The target is valyl-tRNA synthetase from Pseudomonas.

Target sequence: MRFNYVALAMLALISMAPSAQAKGLNKQQIEMCRWGSDIARSAQHSKLSGTTLWRARENLKARKYPRAWMPKMALGITEQTYASRSRLQPASVKKTYYDGCIRHEQARQHLGRR

Starting minibinder sequence: DELFETFRREKRETAAQLSPEAASFLNAEFGGFLREQRQDLKKKPGSRERIEAKYRKAWREIIRDALERASQ

All structures and outcomes described here are model predictions, and none was measured in an experiment.

The first round tried R69K in the binder's third helix, and predicted affinity was lost as a result. The mutation kept the positive charge while trading a guanidinium for an amine. Neither design could be placed reliably on the target, so no contact explained the loss, and the starting design remained the running best.

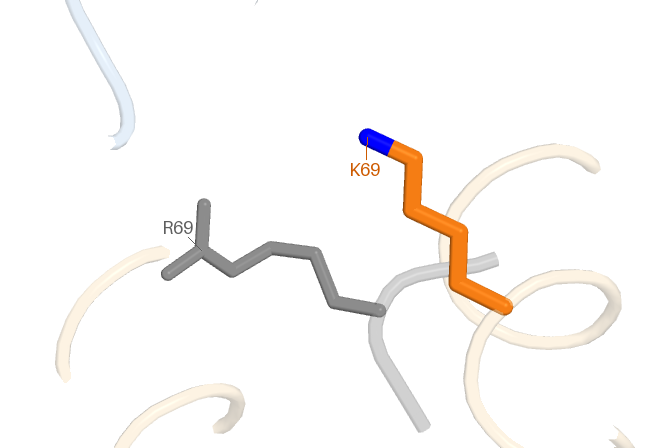
R69K, with no target residue near enough to draw; close-ups show the old side chain in gray, the new one in orange and target residues in blue. In every panel, a dashed line is a polar contact in that particular model; the discussion ignores those that don't recur across predictions.

After E36V in round 2, modelled affinity was reduced. This put a β-branched hydrophobe in place of an acid in the binder's second helix. Valine is a poorer helix former, but without a credible complex that was only a possible cause.

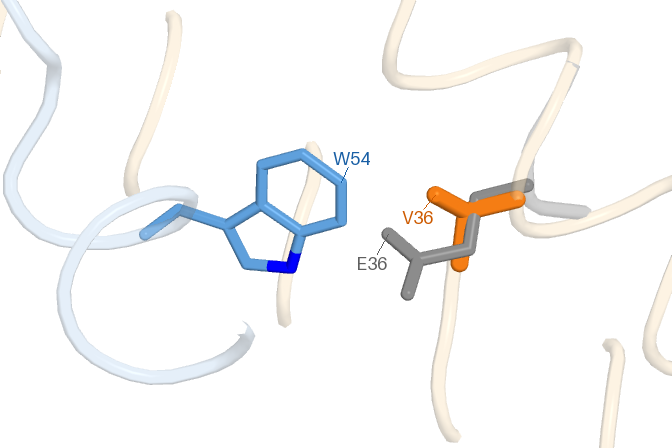
E36V beside target W54.

Under E21V, E29Q, E36L and A58V in round 3, predicted binding was worse. Helix 2 gave up three acids and helix 3 gained a little bulk. The docking remained uncertain, and no single mutation could be blamed.

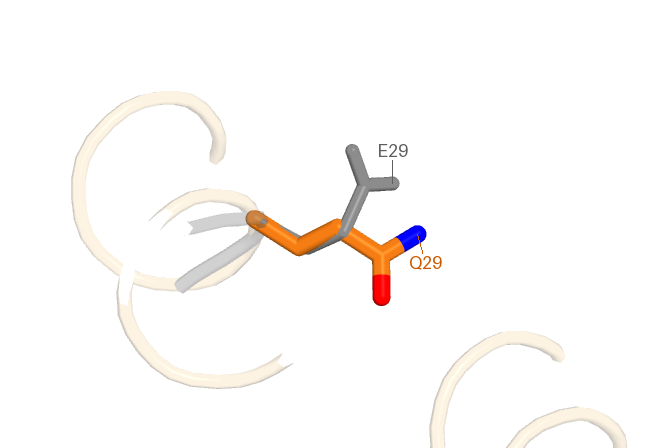
E29Q, with no target residue close enough to show.

Round 4 combined E29D, E36Q and R69Q, and according to the prediction this variant bound worse than the running best. It shortened one acid and replaced two charged side chains with amides, again with no dependable interface to interpret.

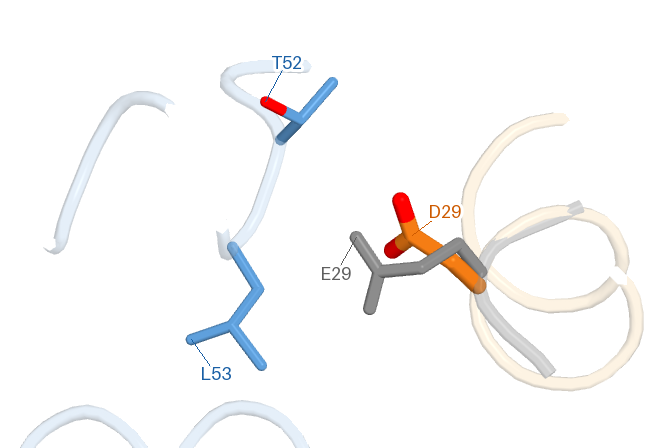
E29D near target T52 and L53.

In terms of predicted binding, F33M with R35Q in round 5 was an improvement over the running best. Helix 2 exchanged a rigid ring for a flexible thioether and a cation for a neutral amide, and the binder now settled into a defined position. Neither new residue touched the target consistently, so the pair may have removed an obstacle to docking. Both were carried forward.

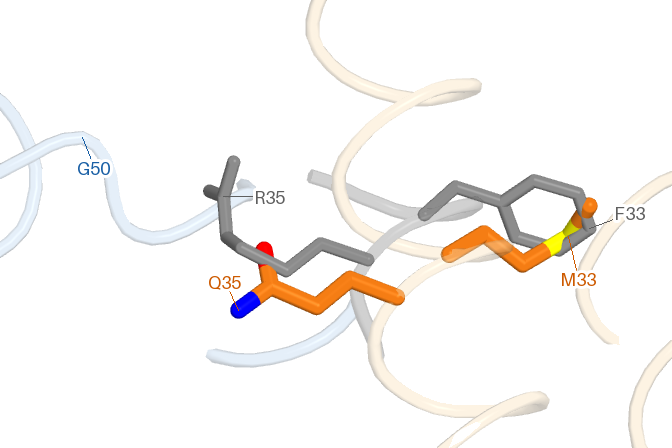
F33M and R35Q with target G50.

Round 6's E29S was predicted to leave the binder far less able to bind. Binder E29 had rested against target T52 and L53 and hydrogen-bonded to the backbone of target L53 and W54. With serine there was no longer a reliable docking, probably because its short hydroxyl side chain could not stand in for a carboxylate reaching out to those backbone groups.

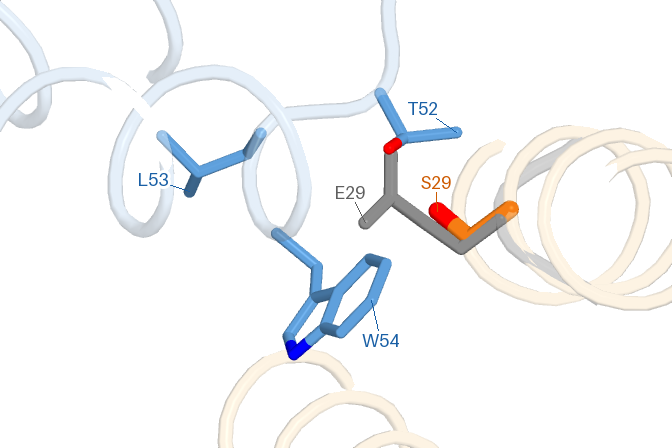
E29S with target T52, L53 and W54.

As a result of R50K and R69K in round 7, a great deal of predicted affinity was lost. Binder R50 had made no lasting contact, whereas R69 had hydrogen-bonded to the backbone of target Y82. The double mutant could not be placed with confidence. Losing arginine's reach at position 69 seemed the likelier cause, though the two mutations were not separated here.

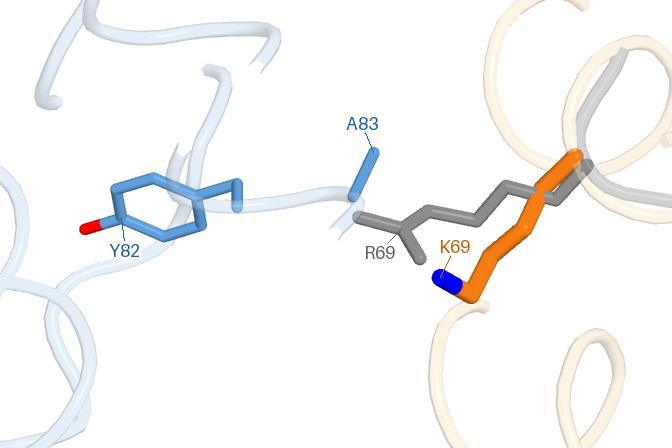
R69K near target Y82 and A83.

Computed affinity after round 8's E36D, A58V and R64Q was sharply reduced. Binder E36 had formed a salt bridge with target R55, A58 had lain against target W54, and R64 had sat near the like charge of target R57. The variant had no settled position. Any relief from neutralizing R64 was presumably outweighed by the shorter acid, by valine crowding the tryptophan, or by both.

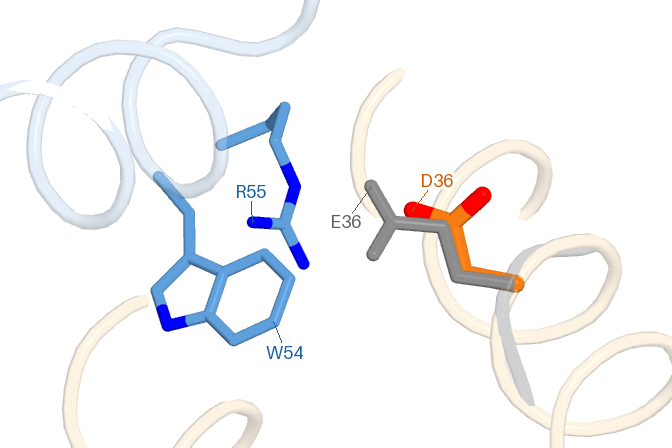
E36D with target W54 and R55.

Under A28T, E29D, Y55M and R69D in round 9, modelled binding was far worse. Binder A28 had only grazed target T52, but E29 had held the backbone of target L53 and W54, Y55 had packed against target W54, and R69 had bonded to target Y82. With all four altered the docking became uncertain, and the damage could not be apportioned.

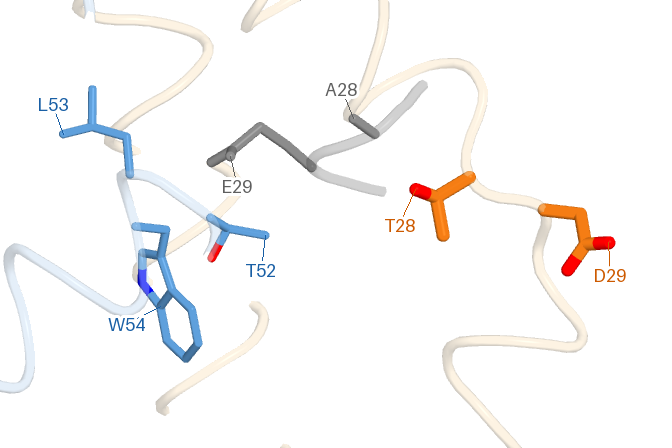
E29D and A28T beside target T52, L53 and W54.

Round 10 brought F25M, Y55E, E61R and R69F, and the prediction had this variant binding far worse than the running best. Binder F25 had leaned on target L53, Y55 and E61 on target W54, and R69 had reached the backbone of target Y82. No convincing complex remained. Putting a carboxylate where tyrosine had met the indole was plausibly costly, but it was only one of four suspects.

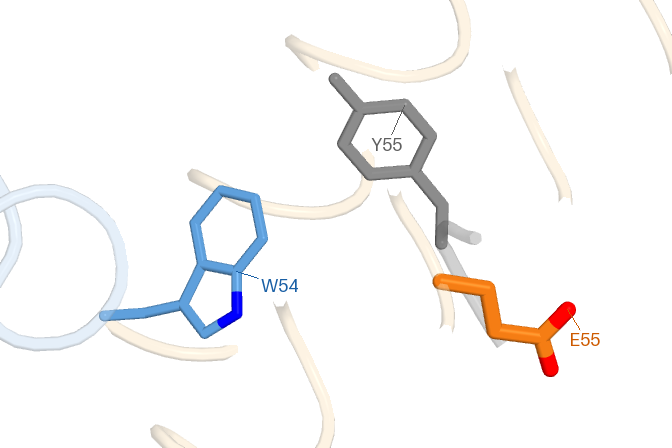
Y55E next to target W54.

For predicted binding, E61Y in round 11 was a step backward from the running best. Binder E61 had touched target W54 while lying close to another acid, target E58, so a neutral aromatic might have looked attractive. Yet the variant lost its defined placement. The ring may have been too bulky, though the contacts did not settle this.

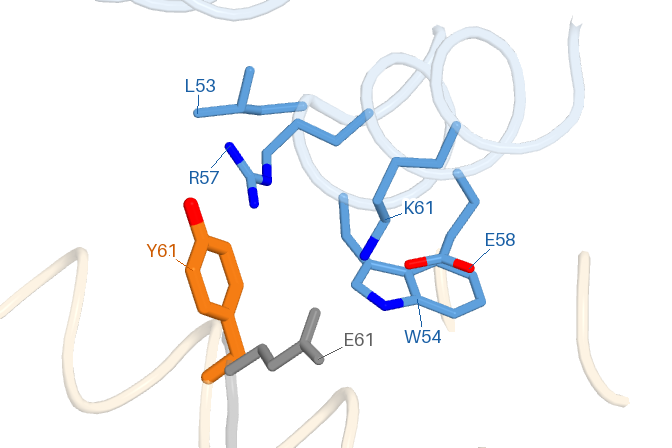
E61Y among target L53, W54, R57, E58 and K61.

Round 12's Q37L, D40E and E52V were predicted to leave the binder better able to bind, and all three were kept. None of these positions contacted the target steadily before or after, but the binder shifted. Its F25 moved from target L53 onto R57 and E79, and its A28 came against target L53. Meanwhile binder E21 left target R85, and binder E29 stopped packing against target T52. The benefit appeared to come indirectly from this reseating and could not be assigned to one mutation.

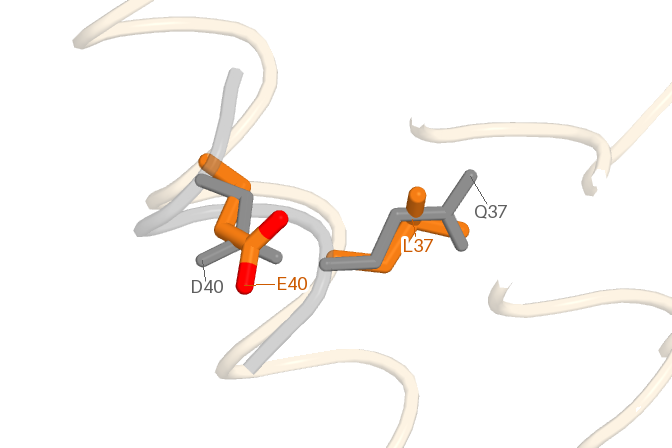
Q37L and D40E, with no target residue within drawing distance.

As a result of F25V and E36Y in round 13, much of the computed affinity was lost. Binder F25 had covered target R57 and E79, while E36 had lain against target W54 and paired with R55. Valine offers far less surface than a phenyl ring, and tyrosine cannot supply the salt bridge, so either could account for the variant's failure to dock reliably.

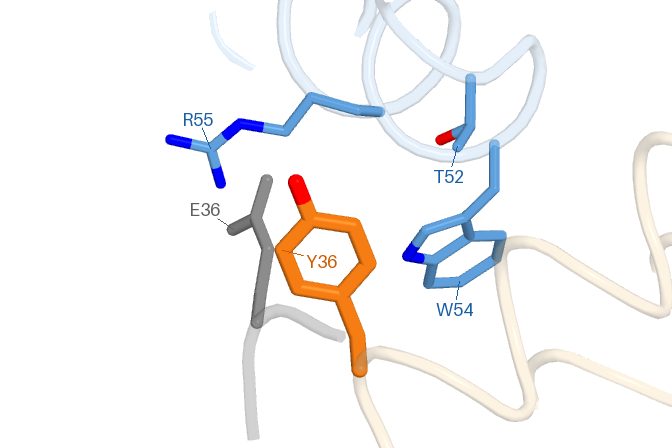
E36Y with target T52, W54 and R55.

Predicted affinity after E29R in round 14 was greatly reduced. In the shifted arrangement, binder E29 had packed against target W54, hydrogen-bonded to its backbone and formed a salt bridge with target R57. Arginine removed the acceptor and would have faced a like charge, and no trustworthy complex emerged. Together with E29S, this suggested a need for both the reach and the charge of glutamate.

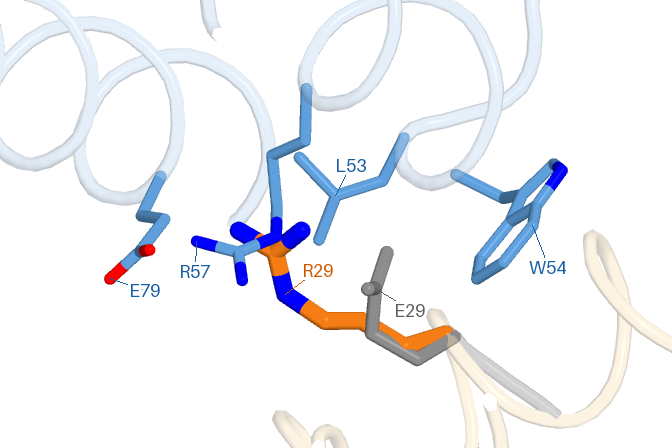
E29R among target L53, W54, R57 and E79.

Under M33F in round 15, binding was computed to be worse. Binder M33 had by now come to rest on target W54, whereas the restored phenylalanine only brushed target T52. The binder moved, losing the F25 and A28 contacts gained in round 12 and bringing its K54 near the like charge of target R55, although E29 recovered its earlier hold on target T52 and L53. This single reversal supported methionine in its own right, perhaps because a flexible chain fits more easily beside the indole.

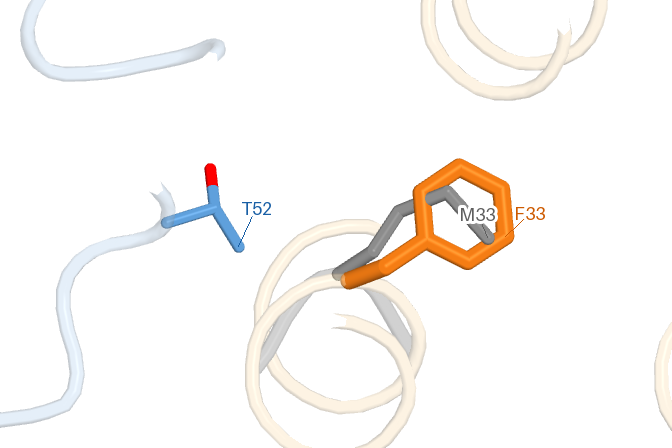
M33F near target T52.

Round 16 paired F25I with E36Q, and according to the prediction the variant bound far worse than the running best. Binder F25 had again been lying across target R57 and E79, with E36 against target W54 and R55. The mutations preserved hydrophobicity at one site and length at the other, yet the docking became unreliable. As in round 13, the ring, the charge or both appeared to matter.

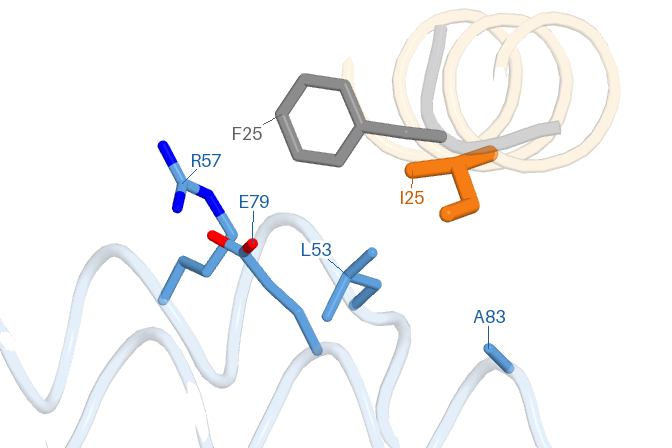
F25I with target L53, R57, E79 and A83.

In terms of modelled binding, R69K in round 17 was an improvement over the running best, and it was retained. Binder R69 had paired with target E79 while sitting close to target R57. Lysine kept the salt bridge without that like-charge approach, and binder F25 regained its contact with target L53. The same mutation had failed in the undocked starting design, and again alongside R50K when R69 was bonding to target Y82. Its value apparently depended on the neighbours that the reseating had given it.

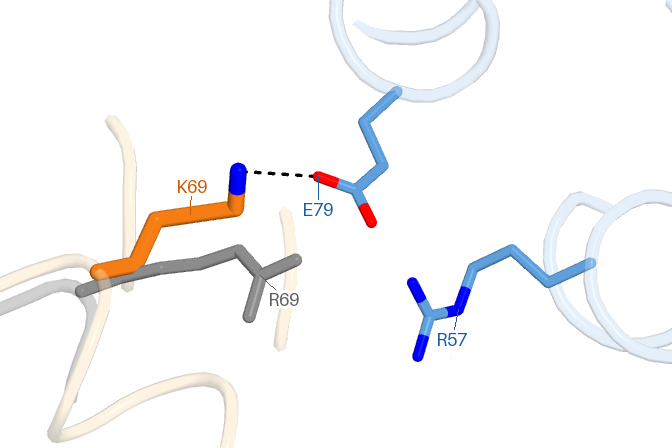
R69K with target R57 and E79.

Round 18's F7L, Q17G, L34V and K44H were predicted to leave the binder better able to bind, and all four were carried forward. The first two lay in helix 1, the third in helix 2 and the last in a loop. None had a persistent target contact before or after, so the interface did not explain the gain.

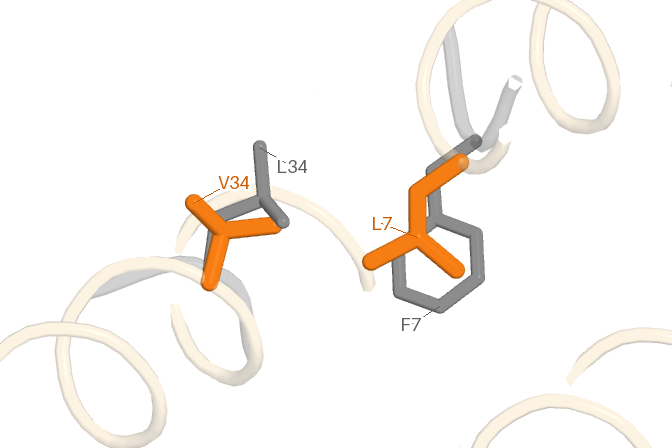
F7L and L34V, with no target residue near enough to appear.

As a result of Q35R and H44K in round 19, predicted affinity fell steeply. Binder Q35 had lightly touched target T52, while the arginine skimmed target G50, and position 44 stayed out of steady contact. The binder shifted much as it had with M33F: F25 left target R57 and E79, and A28 left target L53. Binder E29 returned to target T52 and L53, and E61 gained a hydrogen bond to target W54, evidently without making up the difference. Since K44 had been compatible with the favoured seating before, Q35R was the likelier cause, though it was not tested alone.

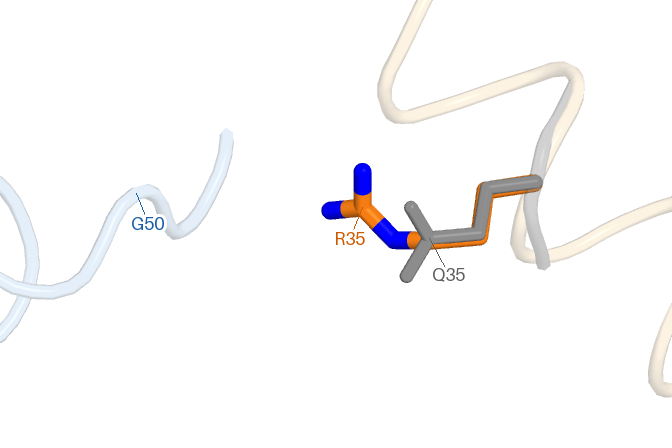
Q35R near target G50.

The best design overall was therefore the one from round 18, which was predicted to bind far better than the start and had a confidently modelled interface. It carried F7L, Q17G, F33M, L34V, R35Q, Q37L, D40E, K44H, E52V and R69K.

Final sequence: DELFETLRREKRETAAGLSPEAASFLNAEFGGMVQELRQELKKHPGSRERIVAKYRKAWREIIRDALEKASQ

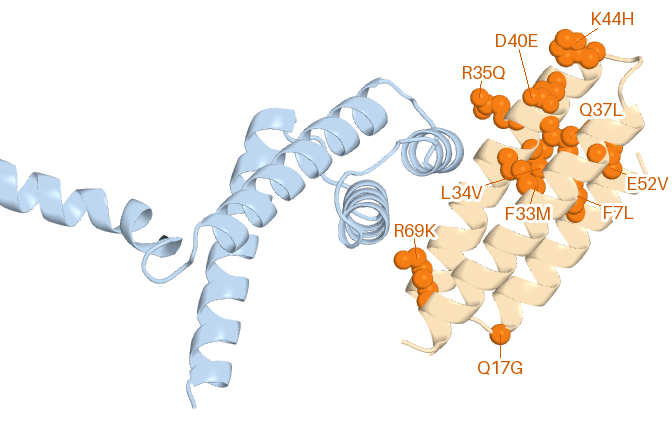
The whole final complex, with the target in pale blue, the binder in pale orange and the side chains that differ from the start as orange spheres.

What the predictions favoured against this target was a pair of helices enclosing target W54, with complementary charges around it. Binder M33, Y55, A58 and I62 supplied packing against that tryptophan. Methionine did better than phenylalanine at 33. An aromatic at 55 and a small residue at 58 looked worth keeping, although they were changed only in combinations, and I62 was never varied. Next to this cluster, binder A28 met target L53, and F25 spread over target L53, R57 and E79. Every variant lacking that ring fared far worse, always with other mutations present.

Among the polar positions, the clearest preference was for glutamate at binder 29, which held the backbone of target W54 and paired with target R57. Binder E36 hydrogen-bonded to target W54 and paired with R55, and no variant replacing it came out ahead. Binder D65, also never varied, offered a second acid to target R57, while lysine at 69 suited target E79 once the binder was seated beside it.

The predictions argued against shortening the acid at 29 or reversing its charge, against the aromatics tried at 33 and 61, and, less certainly, against removing the acid at 36 or putting arginine in place of glutamine at 35. They also favoured several sets of mutations outside the contact surface, one of which reseated the binder, so each side chain was best judged against its neighbours in the current complex.